# Refining a nanobody against holo-[acyl-carrier-protein] synthase

The target is holo-[acyl-carrier-protein] synthase from an unclassified gammaproteobacterium, with this sequence: MIYGIGSDIVKISRIKKIFDIYSDNFAIRILLKEELIKFYESNNKVRFLAMRFAAKEAIVKAMGTGLSKGIWLKDIGIDQDDKGKPFVIFSDKGMKIKESLGIGSSYISLSDDDGLVVAFSVLMSLGKR

The starting binder is a nanobody: QVQLQESGGGLVQAGGSLRLSCAASGRTLSDFDVAWFRQTPGKEREFVAAIGSSGGRPLYADSVKGRLTISRGNAKNTVSLQMNVLKPDDTAVYYCAAWEADEPIPKVYWGQGTQVTVSS

The site is mostly helical. It includes the target's stretch from Tyr22 to Lys45, along with Lys74 and the loop residue Trp72, and it mixes hydrophobic patches with charged side chains. The nanobody meets it with its binding loops (CDR1, CDR2 and CDR3) and its framework. At the outset, binder Phe37 and Phe47 rest against target Tyr40, while binder Glu44 and Arg45 form salt bridges with target Lys45 and Asp24. Residues are numbered sequentially along each chain, not by an antibody scheme.

Nothing here has been tested at the bench: every structure and every effect on binding is a model's prediction. Each trial alters the incumbent, the best design so far, and is judged against it.

## Target Lys33 and Trp72

Trial 1 puts valine in place of Ala50 in CDR2 and glutamate in place of Pro104 in CDR3. The alanine only grazes target Lys33, and the proline lies against target Trp72. The variant is predicted to bind more tightly and becomes the incumbent. Val50 now presses against Lys33, and Glu104 keeps the contact with Trp72. Binder Leu59 also reaches target Ile37, and the backbone of binder Ala101 gains a hydrogen bond to target Lys74. Valine may fill a small gap, and losing the proline may let the loop settle differently, but the two effects cannot be separated.

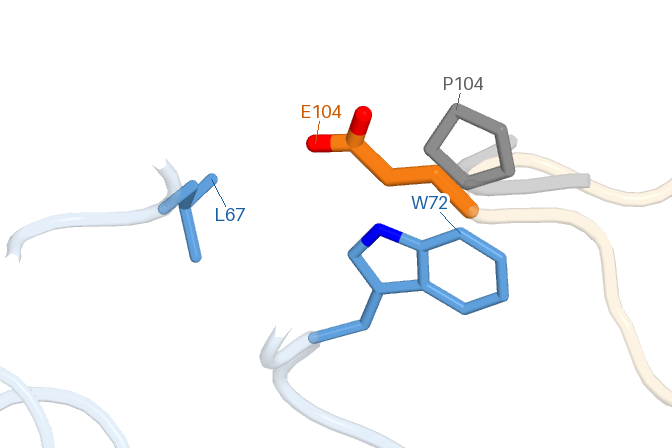
Glutamate in place of Pro104 near target Leu67 and Trp72, with the old side chain in gray, the new one in orange and the target's residues in blue. The close-ups each come from a single predicted structure, whose polar contacts are dashed; the text counts only contacts that most of the models share.

Trial 2 tries aspartate in place of Leu59, a CDR2 residue that lies across target Lys33, Glu34 and Ile37. This design is predicted to bind far more weakly, and the model can no longer place it reliably. A nearby lysine might seem to invite an acid, but leucine probably serves to cover Ile37 and the hydrocarbon parts of its charged neighbours. Aspartate gives up that cover and brings a negative charge toward Glu34.

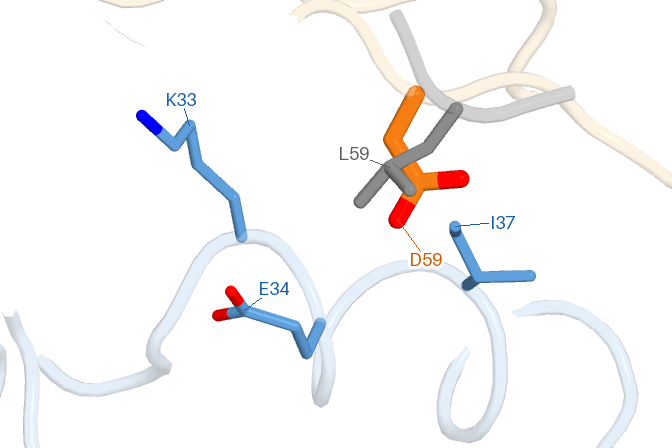
Aspartate in place of Leu59, with target Lys33, Glu34 and Ile37.

Trial 3 combines arginine in place of Asp33, valine in place of Leu59 and phenylalanine in place of Ile105. In the incumbent, binder Asp33 brushes target Lys33, Leu59 covers its patch, and Ile105 leans on target Arg29. The combination is predicted to bind much worse, and no dependable pose emerges. Valine may be too short for the patch, and the new arginine may repel Lys33, but neither is tested alone.

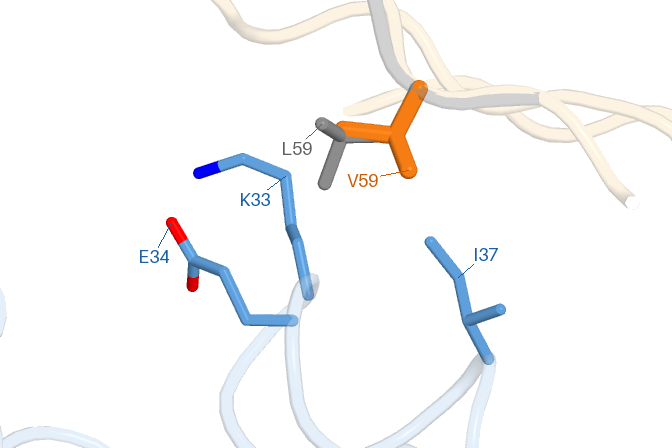
Valine in place of Leu59 by target Lys33, Glu34 and Ile37, with the variant laid onto the earlier design's pose.

## CDR3 along target Ile28, Trp72 and Lys74

Trial 4 has alanine in place of Asp33 and isoleucine in place of Val108. The binder's aspartate has only its light contact with target Lys33, while the valine sits against target Asn25 and Ile28. The pair is predicted to bind more weakly. With the pose uncertain, it is unclear whether the lost charge or the extra carbon is responsible.

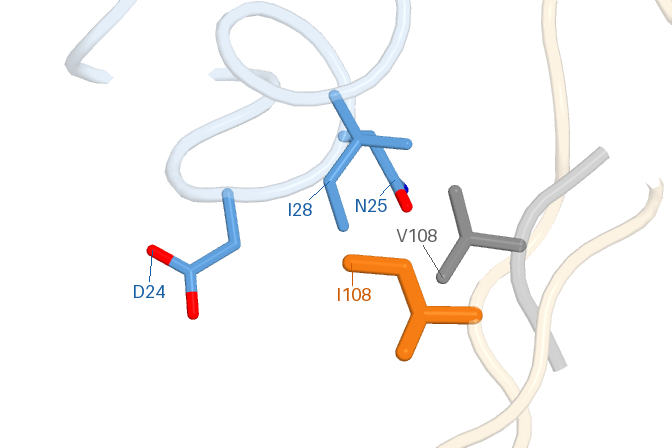
Isoleucine in place of Val108, with target Asp24, Asn25 and Ile28.

Trial 5 again uses isoleucine in place of Val108, now with glycine in place of Asp102 and leucine in place of Glu104. Besides the valine's contacts, Asp102 skims target Trp72 and Lys93, and Glu104 rests on Trp72. The result is predicted to bind far worse, again without a trustworthy pose. Removing these acids near a lysine-rich surface could hurt, as could glycine's flexibility. Isoleucine at 108 is common to this trial and the previous one, which casts suspicion on it without isolating it.

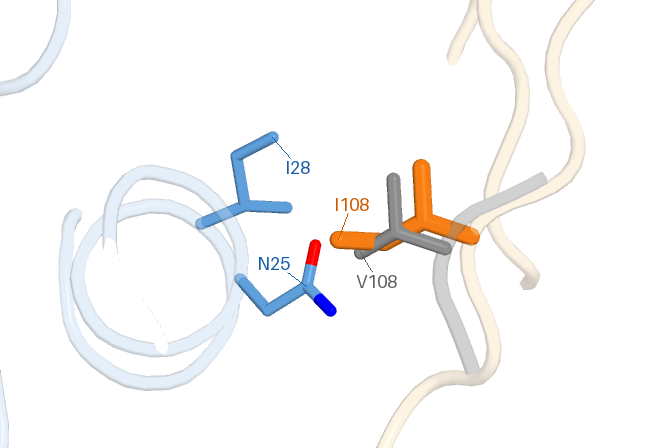
Isoleucine in place of Val108, beside target Asn25 and Ile28.

Trial 6 introduces isoleucine in place of Glu100 and tyrosine in place of Asp102. Glu100 makes a backbone hydrogen bond to target Lys74, and Asp102 sits at the fringe of target Trp72 and Lys93. This variant is predicted to bind worse. Tyr102 gains a backbone hydrogen bond to Lys93, but Ile100 has no lasting contact with the target. Since a side-chain change does not itself remove backbone atoms, the loop has probably shifted.

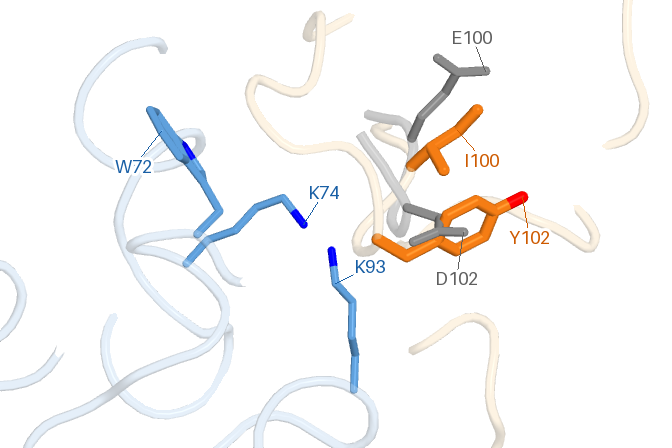
Tyrosine in place of Asp102 and isoleucine in place of Glu100, with target Trp72, Lys74 and Lys93.

## Target Arg29 and the neighbouring helical face

Trial 7 makes one change, asparagine in place of Ile105, which leans on target Arg29. The design is predicted to bind better and takes over as the incumbent. Asn105 makes only faint contact with Arg29, while binder Asp33 gains a salt bridge to target Lys33. A small polar group may suit the arginine's surroundings better than a hydrophobic one, though the local contacts do not explain the gain.

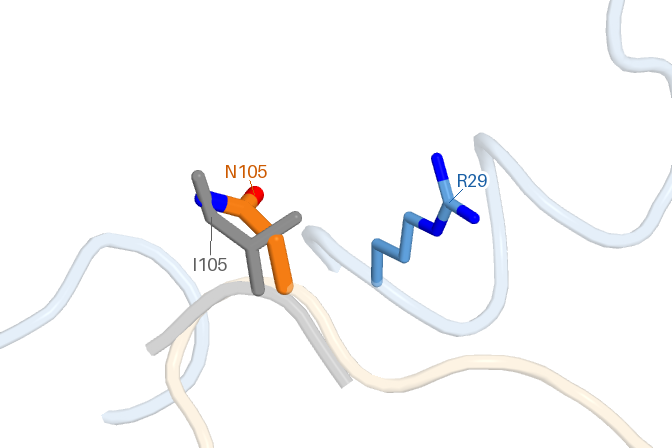
Asparagine in place of Ile105, next to target Arg29.

Trial 8 sets glutamate in place of Leu59 and asparagine in place of Val108. These residues cover the target patches around Ile37 and Ile28, respectively. The variant is predicted to bind far more weakly and finds no convincing pose. Both changes put polar groups against hydrophobic surface, where they would probably shed water without gaining good partners.

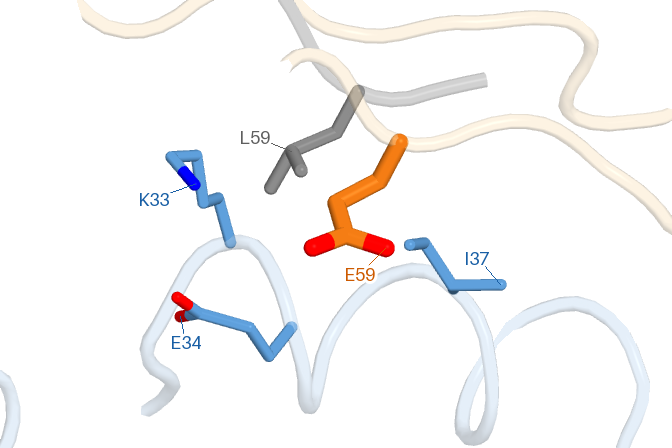
Glutamate in place of Leu59, with target Lys33, Glu34 and Ile37.

Trial 9 brings phenylalanine in place of Leu59, aspartate in place of Glu103 and leucine in place of Pro106. Leu59 spans target Lys33, Glu34 and Ile37, the backbone at Glu103 hydrogen-bonds to target Lys74, and Pro106 just reaches that lysine. Together they give a design predicted to bind much worse. Phe59 keeps Lys33 and Ile37 but loses Glu34, Asp103 has no stable contact, and binder Trp110 comes away from target Asp24. Leu106 does settle against target Arg29. A flat ring may fit leucine's patch poorly, though the loop changes could also be at fault.

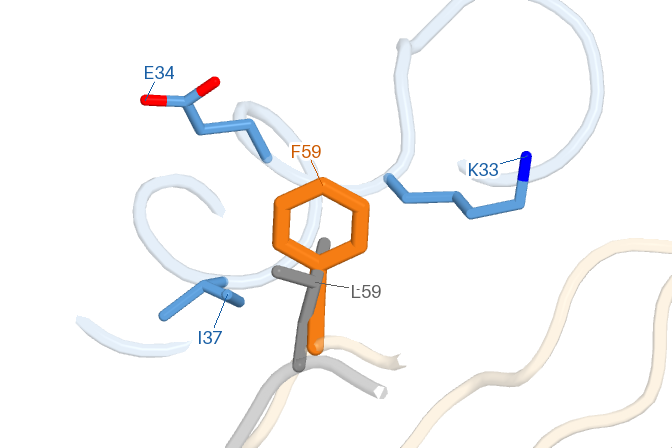
Phenylalanine in place of Leu59, with target Lys33, Glu34 and Ile37.

Trial 10 repeats leucine in place of Pro106, this time with asparagine in place of Asp31 and leucine in place of Lys107. Pro106 has its glancing contact with target Lys74, and the other two have no persistent partner. This design is predicted to bind more tightly, and all three changes pass into the incumbent.

Leu106 nestles against target Tyr22, Phe26 and Arg29, and both Leu107 and binder Glu100 make backbone hydrogen bonds to Arg29. Binder Trp99 also meets Arg29, and binder Phe37 reaches target Ile28. Asn31 stays out of contact, and the salt bridge from binder Asp33 to target Lys33 disappears. Leucine plausibly anchors the loop on the aromatic patch, while removing Lys107 may ease repulsion from the arginine. No one change can be given the credit.

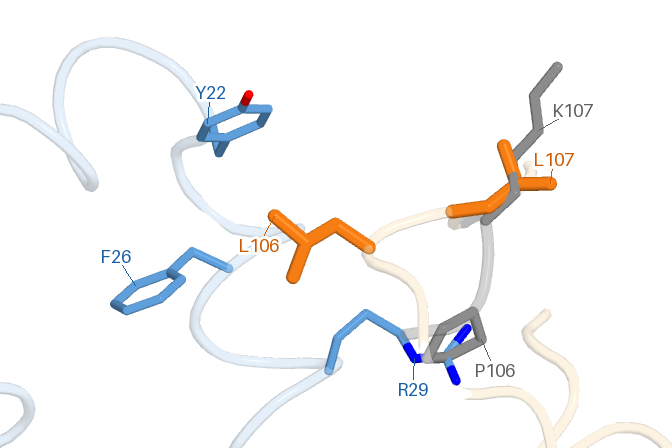
Leucine in place of both Pro106 and Lys107 by target Tyr22, Phe26 and Arg29, with the old binder laid onto the new pose.

Trial 11 tests isoleucine in place of Val50, which touches target Lys33, and arginine in place of Glu100, whose backbone bonds to target Arg29. The variant is predicted to bind about as well, and the incumbent stays. Both contacts survive. Target Lys74 gains a salt bridge with binder Asp33 but loses its backbone bond with binder Ala101. Position 100 may tolerate the charge reversal because it works through its backbone.

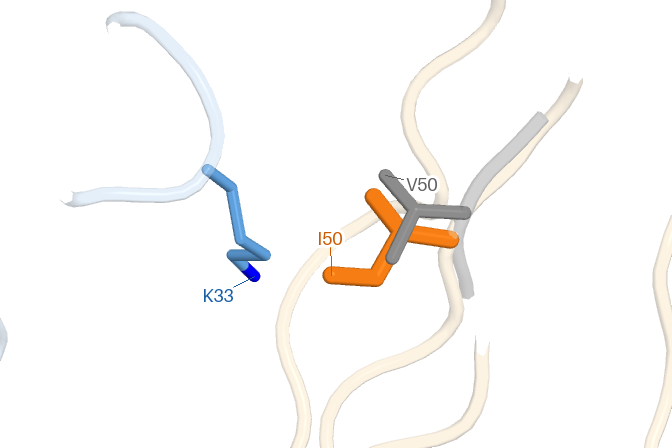
Isoleucine in place of Val50, against target Lys33.

Trial 12 takes phenylalanine in place of Leu29, threonine in place of Asn105 and serine in place of Leu106. Binder Leu29 makes no regular contact, Asn105 now hydrogen-bonds to target Arg29 through backbone and side chain, and Leu106 occupies the aromatic patch. The design is predicted to bind more weakly. Phe29 and Ser106 hold no contact, and Thr105 scarcely reaches Arg29. Binder Trp99 and Glu100 also let go of that arginine, and the salt bridge to target Asp24 breaks. New contacts with target Leu36 and Trp72 apparently do not make up for this loosening.

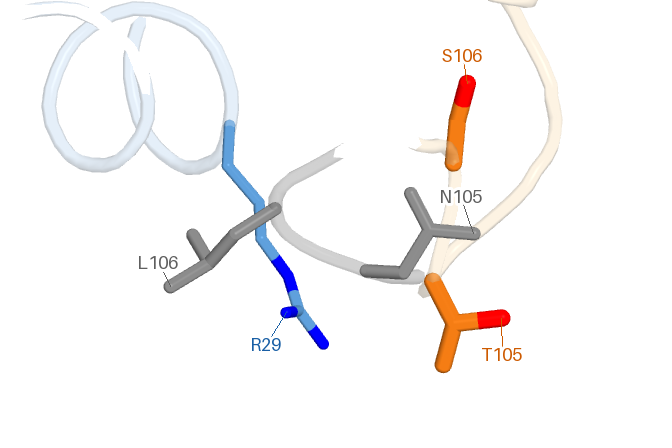
Serine in place of Leu106 and threonine in place of Asn105 near target Arg29, with the old binder laid onto the new pose.

## Target Lys74 and the surrounding loops of the binder

Trial 13 places phenylalanine in place of Ala101, whose backbone hydrogen-bonds to target Lys74. This single change is predicted to bind far worse. The ring contacts target Leu32, Lys74 and Ser91, and binder Ser54 gains a hydrogen bond to target Asp92. However, Trp99 loses its contact with target Arg29, Asn105 loses its backbone bond there, and Leu106 leaves target Tyr22. The bulky ring seems to make room for itself by displacing the rest of CDR3.

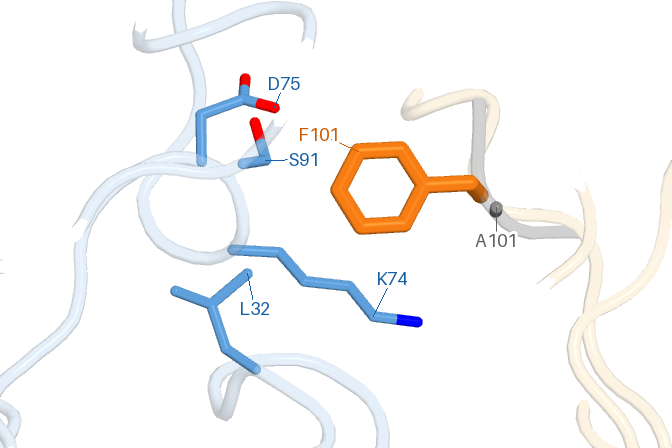
Phenylalanine in place of Ala101, among target Leu32, Lys74, Asp75 and Ser91.

Trial 14 tries proline in place of Ala101, at the same link to target Lys74. It is predicted to bind about equally well, so the incumbent is kept. Pro101 only brushes target Arg29 and Lys74. The backbone bond therefore looks dispensable, and compactness may matter more here.

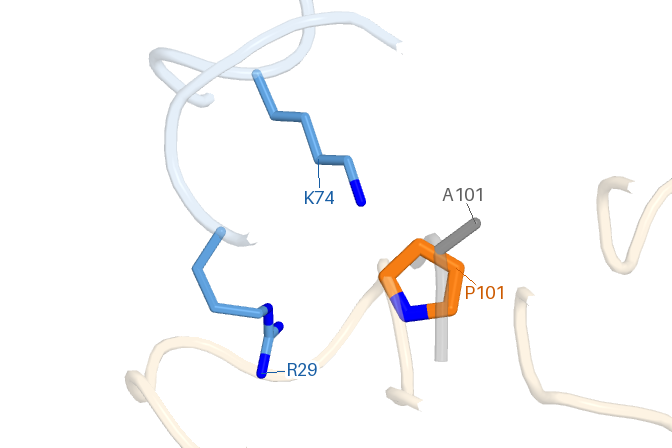
Proline in place of Ala101, with target Arg29 and Lys74.

Trial 15 pairs tryptophan in place of Ala101 with aspartate in place of Asn105, residues that hydrogen-bond to target Lys74 and Arg29, respectively. The pair is predicted to bind far more weakly. Trp101 lies against Lys74, and Asp105 keeps only the backbone bond to Arg29, forming no salt bridge. Excess bulk at 101 would fit the phenylalanine result, although the aspartate may contribute.

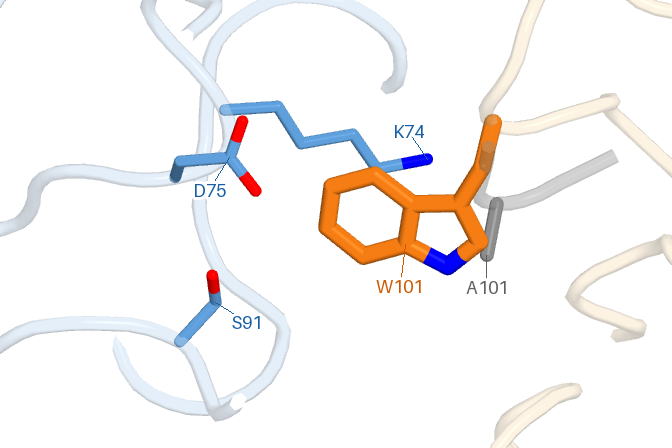
Tryptophan in place of Ala101, with target Lys74, Asp75 and Ser91.

Trial 16 has tyrosine in place of Asp33, methionine in place of Leu59 and tyrosine in place of Asn105. Binder Asp33 grazes target Lys33, Leu59 covers the patch around target Ile37, and Asn105 bonds to target Arg29. The variant is predicted to bind much worse, and its placement is unresolved. Methionine may lack the shape that leucine's branch provides, but either tyrosine could also crowd the interface.

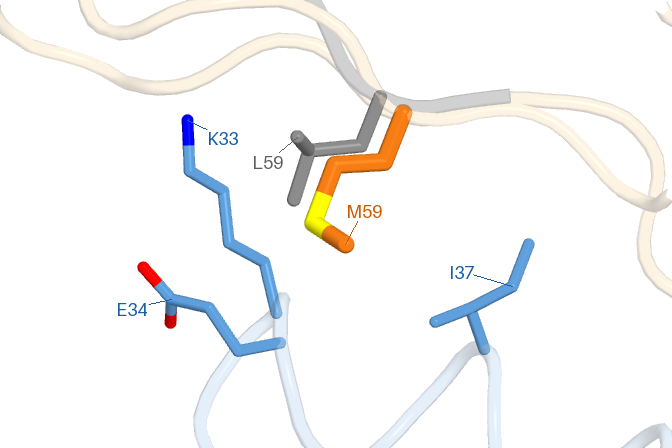
Methionine in place of Leu59, with target Lys33, Glu34 and Ile37.

## The whole interface

The best design is the incumbent from trial 10: QVQLQESGGGLVQAGGSLRLSCAASGRTLSNFDVAWFRQTPGKEREFVAVIGSSGGRPLYADSVKGRLTISRGNAKNTVSLQMNVLKPDDTAVYYCAAWEADEENLLVYWGQGTQVTVSS

It differs from the start by Asn31, Val50, Glu104, Asn105, Leu106 and Leu107. It is predicted to bind far more tightly than the starting nanobody, and its interface is modelled with confidence.

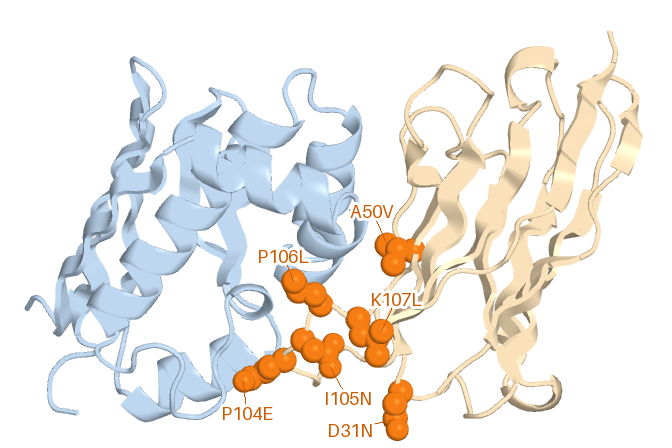
The whole final complex, with the target in pale blue, the binder in pale orange and the side chains that differ from the start as orange spheres.

The predictions favor a CDR3 that wraps around target Arg29, offering backbone hydrogen bonds from binder positions 100, 103, 105 and 107. Asparagine suits 105, and leucine at 106 covers target Tyr22 and Phe26. Binder Trp99, Val108 and Trp110 gather around target Ile28. Position 101 does best with a compact residue, alanine or proline.

In CDR2, the predictions favor leucine at 59, over target Lys33, Glu34 and Ile37, since every variant that replaces it is predicted to bind far worse. Position 50 accepts valine or isoleucine against Lys33. The framework contributes phenylalanines against target Tyr40 and salt bridges to target Asp24 and Lys45, though no trial changes those binder residues.

The predictions argue against polar or charged groups on the hydrophobic patches, against large rings at 101, and against any change that wins a local contact while pulling CDR3 away from target Arg29.